Mutating a nanobody against the bacterial phosphatase KdsC

The target was 3-deoxy-D-manno-octulosonate 8-phosphate phosphatase, KdsC: MAKHSTDLPSNSGLSNASKVQLLLLDCDGVLTDGGVTWTENGIEQKTFHIRDGLGIKLWQRAGFQVGIVTGRSSQVVKWRATELSIDFVKQGIGDKVAAVSELITSCNLDWESVAYIGDDLPDLPVIRRVGFGVAVADACLEVQEASDFTTQLPGGKGAVRETVEVLLRSRGWWKNLIEQYQGNGIA

The starting nanobody, numbered sequentially along its chain: EVQLVESGGGLVQPGRSLTLSCAASGFTVDDYRMGWYRQAPGKQRELVAAIQNVKIDYADSVKGRFTISRDNAKNSIYLQMNSLRPEDTALYYCAASDDVFSDDMDYWGQGTQVTVSS

Backbone model:
């Protein structure tokens, strides 16, 4: 079972993954588990996963950029983005393809250099356009089928971190990164 | 075979500008952490500027005056040096590392001399 459920994309997916320079994230259902939580006083709560936070920082440490593209607007997302120094935050987006197109133009990138992690139908048009489309484990079928890679971890439970690991492994950089944490130096 | 060839050094007056070039072969500059280092006589070699994708680092002494850039079509990096000062006098080296998480540069050019003097 686990040997046939690969942690890494196929050879063609590895080629696409190694070209990524910008990682774009849906929020609800990707950074979170998709729960919409309200208190009695109308205060919205979101729960993010700590390992996704480190994953994002590792991606930035590699010299690459990350952005959030979400249809909802939330102060909680702004606080999380500030905490992680997220490079781009696009909230209240009705047309995700248009927002992503504008963003990649401003970065002098093309669609081939973009990875997008999504979970549901609003993500589908972007996933079909990017160089490396990613579905979280609990994404709807249509998004999974359109994606180059489906994570084993669900949204809000480490799927973003898992994707960053795939991106870094596709470039051959993971071994040296791990050696830094082990304190062994470069073999 | 990885090679780095610097050019563009010379004698310039204080306050003037100079552009250094580093042509790379044997790899694609987009895939590597690239940098400019300098060594003044009697001093240790020090980082001037480094570039890796969108991440750019500068030494404090050159911030606002020097700009590192990359041209993937020419497989080259550049160092635009403005408002040059006598203390910028040094041998300038291009360097590269094939792993962005490595602290050390693996490949070095021969260097190009920059002399800032009246």
């Amino acid at each position: 079972m686990a040997k046939h459920s690969t942690d890494l994309p196929s050879n063609s997916g590895l080629s696409n993954a190694s070209k990524v320079q910008l990682l774009l994230l849906d929020c609800d259902g990707v950074l979170t588990d998709g729960g919409v939580t309200w208190t009695e006083n109308g205060i919205e709560q979101k729960t993010f996963h700590i390992r996704d936070g480190l994953g994002i920082k590792l991606w930035q440490r590699a010299g690459f950029q990350v952005g959030i593209v979400t249809g909802r607007s939330s102060q909680v997302v702004k606080w999380r983005a500030t905490e992680l120094s997220i490079d781009f935050v696009k909230q209240g987006i009705g047309d995700k393809v248009a927002a992503v197109s504008e963003l990649i133009t401003s970065c002098n990138l093309d669609w081939e250099s973009v990875a997008y992690i999504g979970d549901d139908l609003p993500d589908l048009p972007v996933i079909r356009r990017v160089g490396f489309g990613v579905a979280v484990a609990d994404a709807c079928l249509e998004v999974q089928e359109a994606s180059d890679f489906t994570t084993q971890l669900p949204g809000g439970k480490g799927a973003v971190r898992e994707t960053v690991e795939v991106l870094l492994r596709s470039r051959g950089w993971w071994k040296n990164l791990i050696e830094q944490y082990q304190g062994n130096g470069i073999a | 075979e990885v090679q780095l060839v610097e050019s563009g050094g010379g004698l310039v007056q204080p306050g003037r500008s100079l552009t250094l070039s580093c042509a790379a072969s044997g790899f694609t500059v987009d895939d590597y952490r690239m940098g400019w280092y300098r060594q003044a006589p009697g001093k240790q070699r020090e980082l001037v500027a480094a570039i890796q994708n969108v991440k750019i680092d500068y030494a404090d002494s050159v911030k606002g005056r020097f700009t590192i850039s990359r041209d993937n079509a020419k497989n080259s990096i550049y160092l635009q040096m403005n408002s040059l000062r006598p203390e910028d006098t040094a041998l300038y080296y291009c360097a590269a590392s094939d792993d962005v998480f490595s602290d050390d540069m693996d490949y070095w050019g021969q260097g190009t001399q920059v002399t800032v003097s009246s």

Every structure and outcome here was computed, and none was measured in an experiment.

The first candidate, N53->S + D99->E, was a poorer predicted binder than the starting design, its parent. Nanobody N53, in CDR2, had rested on target G63 and F64, and D99, in CDR3, on target N176. With one side chain shortened and the other lengthened, no reliable pose emerged, and either could have been responsible.

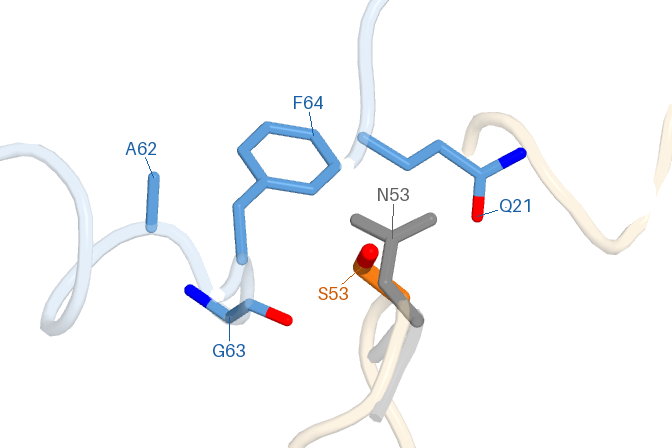
N53->S overlaid on the parent's pose near target G63 and F64, with the old side chain gray, the new one orange and target residues blue. These views use one predicted model apiece and draw its polar contacts as dashes; only those that persist from model to model count as bonds in the text.

D98->E + F101->I, both in CDR3, also made a poorer predicted binder. D98 had only grazed target W173, but F101 had nestled among the target's helical residues R61, A62, L168, W173 and L177. Isoleucine may have filled that largely nonpolar space less well, although the pose was uncertain and neither mutation was isolated.

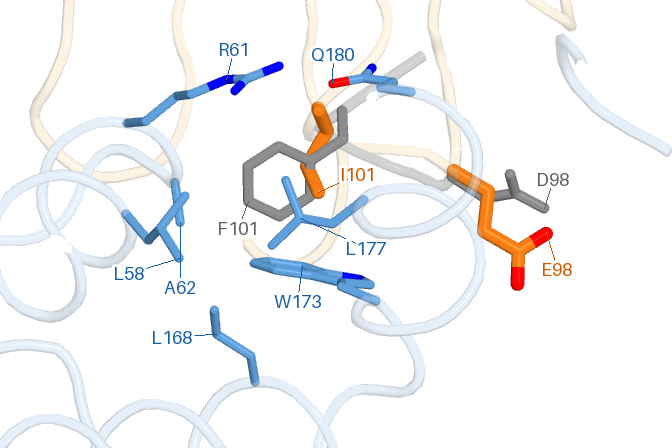
D98->E + F101->I overlaid on the parent's pose, with target R61, W173 and L177.

D99->K alone gave a poorer predicted binder. It put a long, positive side chain where aspartate had met target N176, and the complex became uncertain. Simply reversing the charge apparently did not suit this spot.

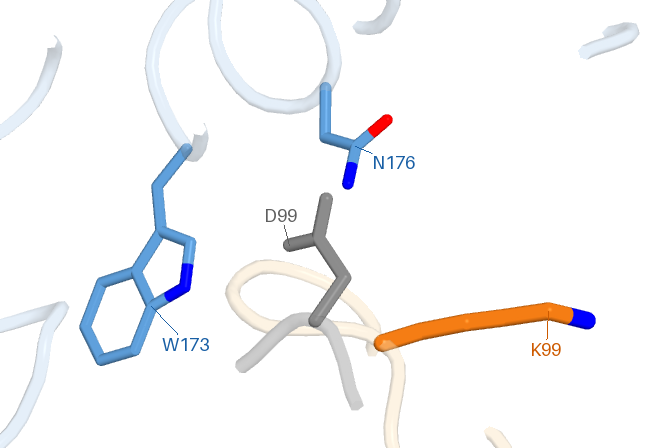
D99->K beside target W173 and N176.

With V54->N, the nanobody was a poorer predicted binder. This CDR2 valine had leaned on target Q65 while its backbone hydrogen-bonded to that of target G63. The candidate could not be placed reliably; perhaps the branched, nonpolar side chain had helped seat that backbone pairing.

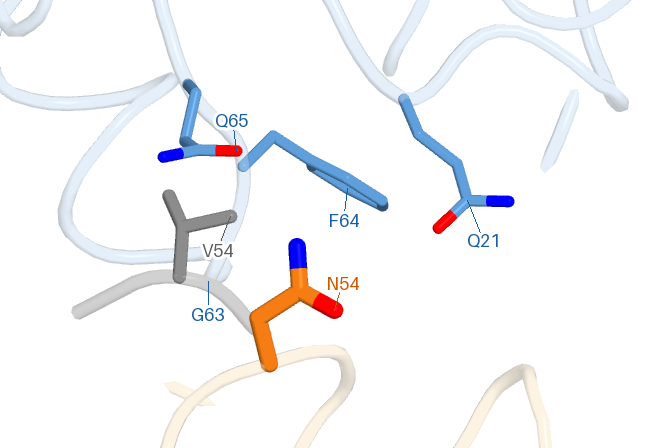
V54->N beside target G63, F64 and Q65.

D99->N produced a better predicted binder and became the parent. Asparagine kept the contact with target N176, which nanobody F101 now touched too, while losing its backbone hydrogen bond to target Q180. Given the lysine result, the position seemed to prefer a small, neutral side chain to either charge.

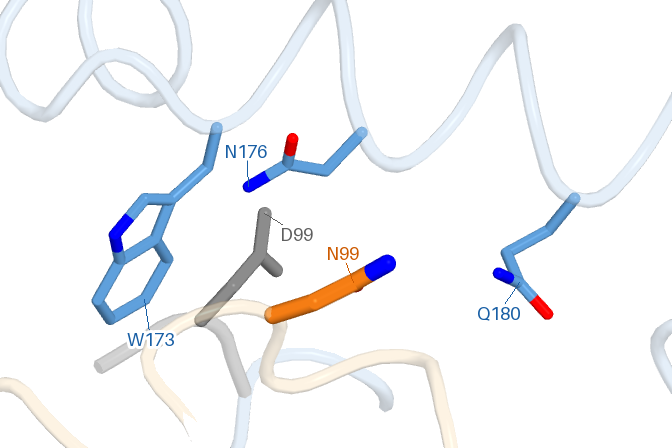
D99->N with target W173, N176 and Q180.

Next came D30->H + Q52->Y, a poorer predicted binder than this new parent. D30, in CDR1, had no steady contact, whereas Q52, in CDR2, had hydrogen-bonded to the backbone of target A62. A rigid ring might have fitted badly there, but no dependable pose showed it.

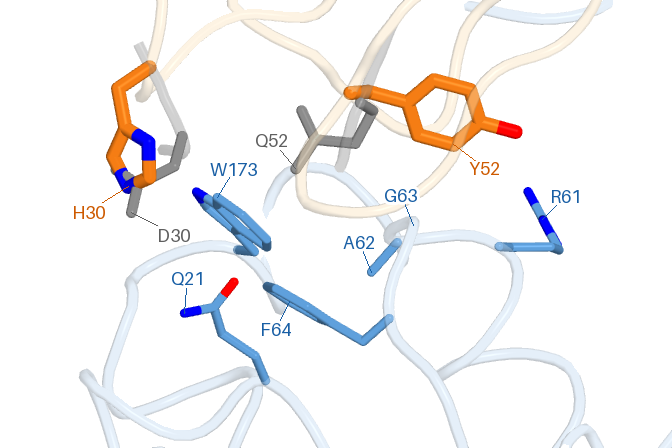
D30->H + Q52->Y with target A62, G63 and W173.

F101->E made a far poorer predicted binder. The ring had lain against target R61, A62, W173, N176, L177 and Q180, and without it the pose was unresolved. Burying a carboxylate among nonpolar groups is costly, and the nearby target arginine apparently did not compensate.

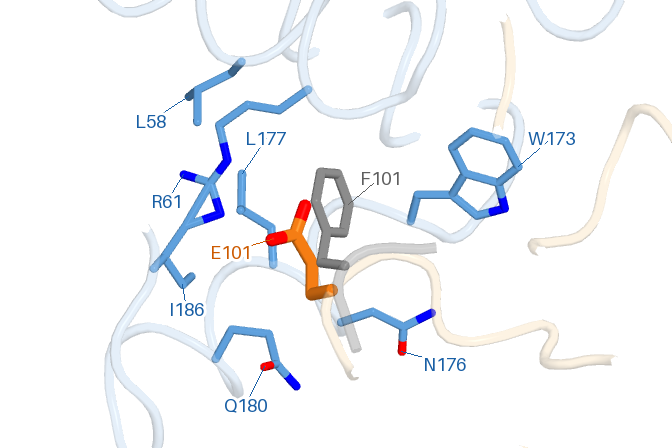
F101->E overlaid on the parent's pose, with target R61, W173 and L177.

N99->H + F101->Q was likewise a far poorer predicted binder, with no trustworthy pose. Histidine added bulk beside target N176, and glutamine replaced the phenyl ring with an amide. That suggested even an uncharged polar group served badly at 101, though histidine may have shared the blame.

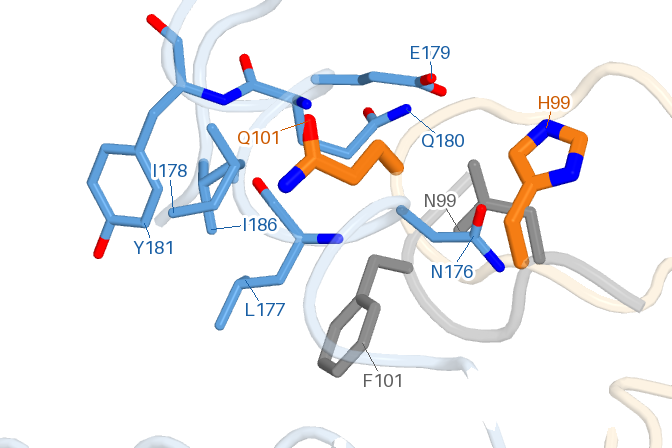
N99->H + F101->Q overlaid on the parent's pose, with target N176, L177 and Q180.

D31->N + N53->G yielded a better predicted binder, and both mutations were carried forward. In CDR1, N31 settled against target W173, which aspartate had only brushed, while G53 gave up most of the contact with target G63 and F64. Backbone hydrogen bonds formed from nanobody D98 to target N176 and from nanobody F101 to target Q180. A neutral amide may have suited the tryptophan better, or glycine may have let CDR2 relax.

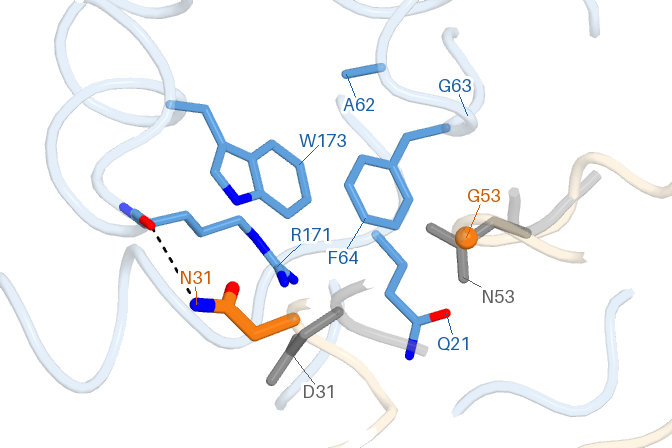
D31->N + N53->G with target G63, F64 and W173.

F101->P left a far poorer predicted binder that could not be placed with confidence. Proline removed the aromatic ring from beside target W173 and L177. It also constrains the backbone and lacks an amide hydrogen, which may have disturbed the bond to target Q180.

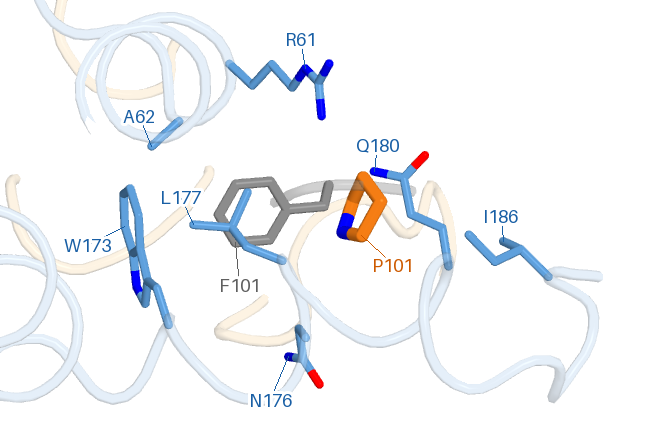
F101->P among target R61, W173, L177 and Q180.

V54->T + N99->D came out as a far poorer predicted binder. Yet T54 kept the backbone pairing with target G63 and added another hydrogen bond there, and D99 still touched target N176. Losing valine's packing on target Q65 and restoring a previously disfavored charge may both have mattered, but the contacts hardly explained so large a drop.

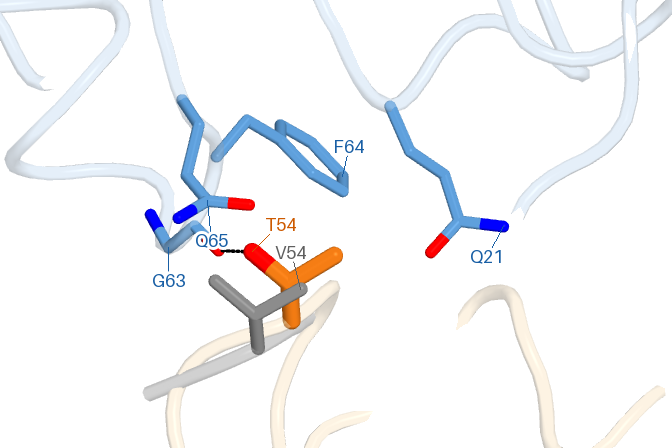
V54->T beside target G63, F64 and Q65.

N31->F + K55->R was a poorer predicted binder. F31 lay against target R171 instead of W173, while R55, in CDR2, made fuller contact with target G63 than lysine had. The added packing brought no net benefit, possibly because position 31 had left the tryptophan.

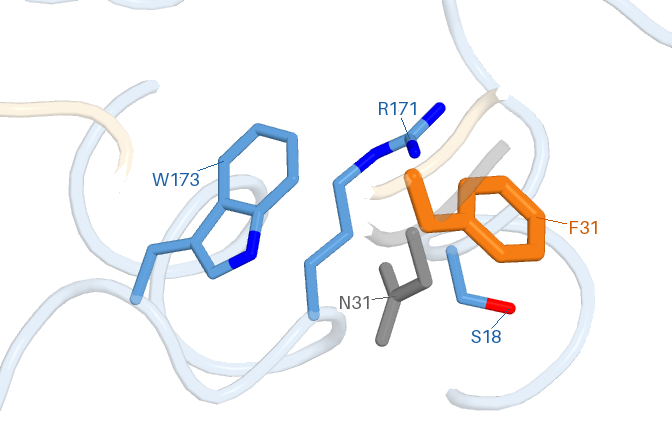
N31->F near target S18, R171 and W173.

Q52->Y + D98->W gave a far poorer predicted binder. Large rings replaced residues that had hydrogen-bonded to target A62 and N176, and no convincing pose remained. Crowding was plausible, though tyrosine at 52 had again been tested only alongside another mutation.

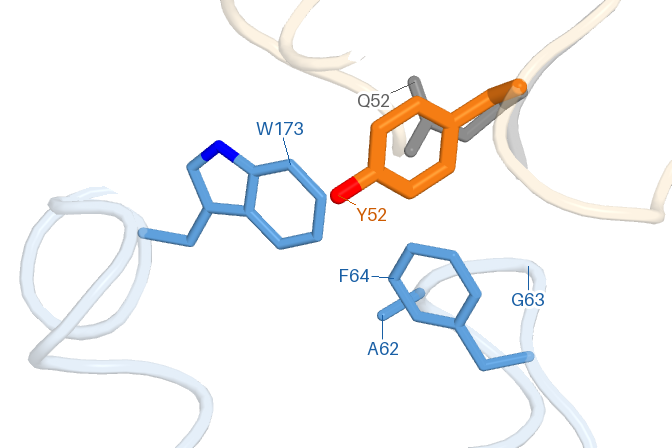
Q52->Y overlaid on the parent's pose, with target A62, G63 and F64.

With Q52->R + V100->M, the nanobody became a better predicted binder, and this was the new parent. R52 traded the hydrogen bond to target A62 for packing on A62 and G63. In CDR3, M100 reached both target A62 and W173, where valine had touched only W173. Nanobody K55 also gained a hydrogen bond to the backbone of target Q60, and nanobody F101 reached target L168 while leaving N176. Long, flexible side chains may have followed this surface better, but their contributions could not be separated.

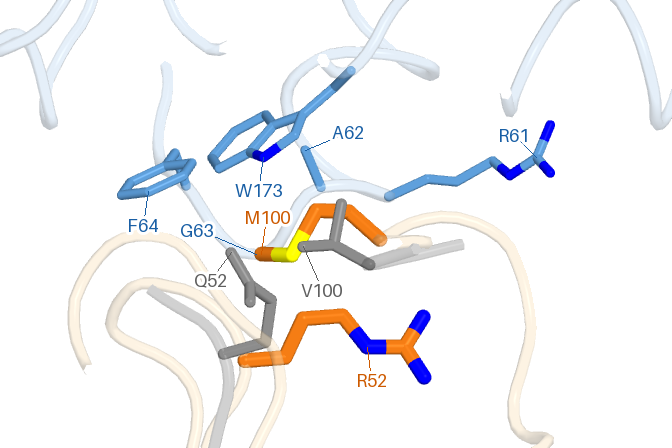
Q52->R + V100->M with target A62, G63 and W173.

R52->Q + G53->N, restoring two starting residues, made a far poorer predicted binder. Locally, Q52 and N53 gained hydrogen bonds to the target backbone at R61 and A62. However, nanobody N31 lost its hydrogen bonds to target R171 and W173, along with its packing on W173. The gains in CDR2 seemed to come at the expense of CDR1.

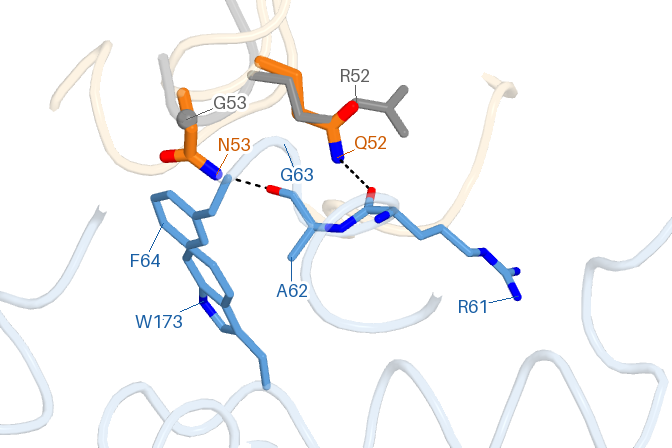
R52->Q + G53->N with target R61, A62, G63 and F64.

D98->N + F101->Y proved a far poorer predicted binder, and its pose was uncertain. Tyrosine added just a hydroxyl, but the space by target L168, W173 and L177 may have offered it neither room nor a partner. Removing the charge at 98, beside target N176, could also have contributed.

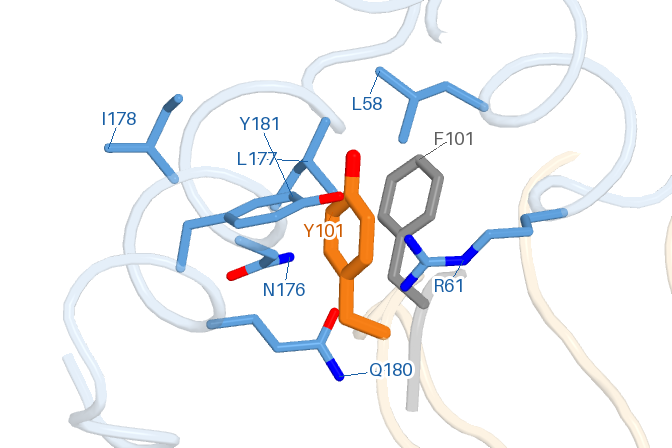
F101->Y overlaid on the parent's pose, with target L58, R61 and L177.

N31->F + V54->A resulted in a far poorer predicted binder. F31 lost the hydrogen bond to target R171's backbone and the packing on W173. A54 kept its backbone pairing but no longer reached target Q21 or Q65, and nanobody K55 lost its bond to target Q60. Both loops appeared less well seated.

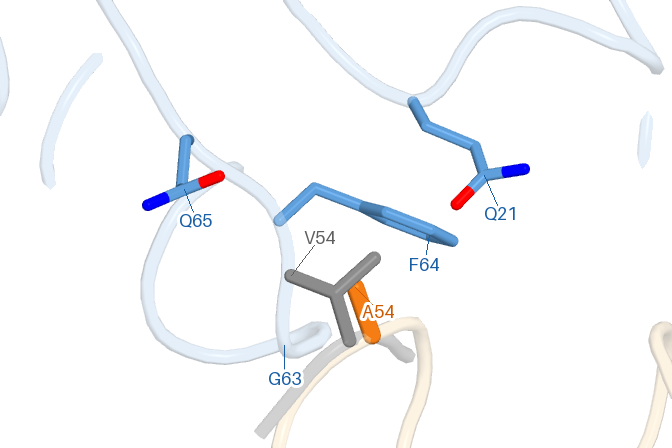
V54->A with target Q21, G63, F64 and Q65.

N31->F + K55->R, tried now on the current parent, was again a poorer predicted binder. The hydrogen bonds that N31 and K55 had made to the target backbone, at R171 and Q60, both disappeared. A new backbone bond from nanobody D30 to target R171 apparently did not make up for them.

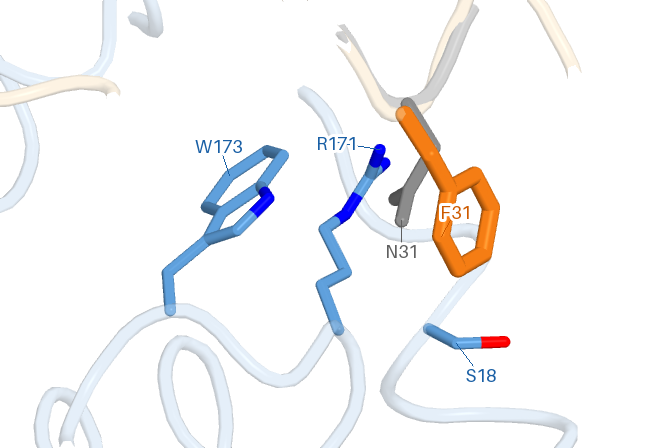
N31->F beside target R171 and W173.

The best design therefore carried D31->N + Q52->R + N53->G + D99->N + V100->M. It was a far better predicted binder than the start, with an interface modelled at moderate confidence.

Its sequence was: EVQLVESGGGLVQPGRSLTLSCAASGFTVDNYRMGWYRQAPGKQRELVAAIRGVKIDYADSVKGRFTISRDNAKNSIYLQMNSLRPEDTALYYCAASDNMFSDDMDYWGQGTQVTVSS

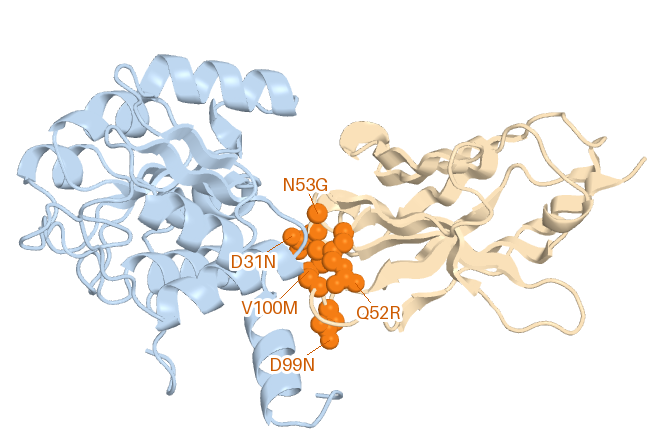
The whole final complex, with the target pale blue, the nanobody pale orange and side chains that differ from the start as orange spheres.

So what did this target want? The predictions favored phenylalanine at nanobody position 101, set among target R61, A62, L168, W173 and L177. Beside it, they favored a small neutral amide at 99, against target N176. At 54 they favored valine, packed on target Q21, F64 and Q65 and paired through its backbone with G63.

From paired mutations, and so less certainly, they favored nanobody N31 at target R171 and W173 together with a tiny G53, and flexible R52 and M100 over target A62. Nanobody K55 and D98 stayed, hydrogen-bonded to target Q60 and N176.

The predictions disfavored every replacement tried at 101, charge at 99, polar or smaller residues at 54, and candidates with aromatic rings at 31 or 52. An extra local hydrogen bond was no guarantee of improvement when contacts elsewhere were lost.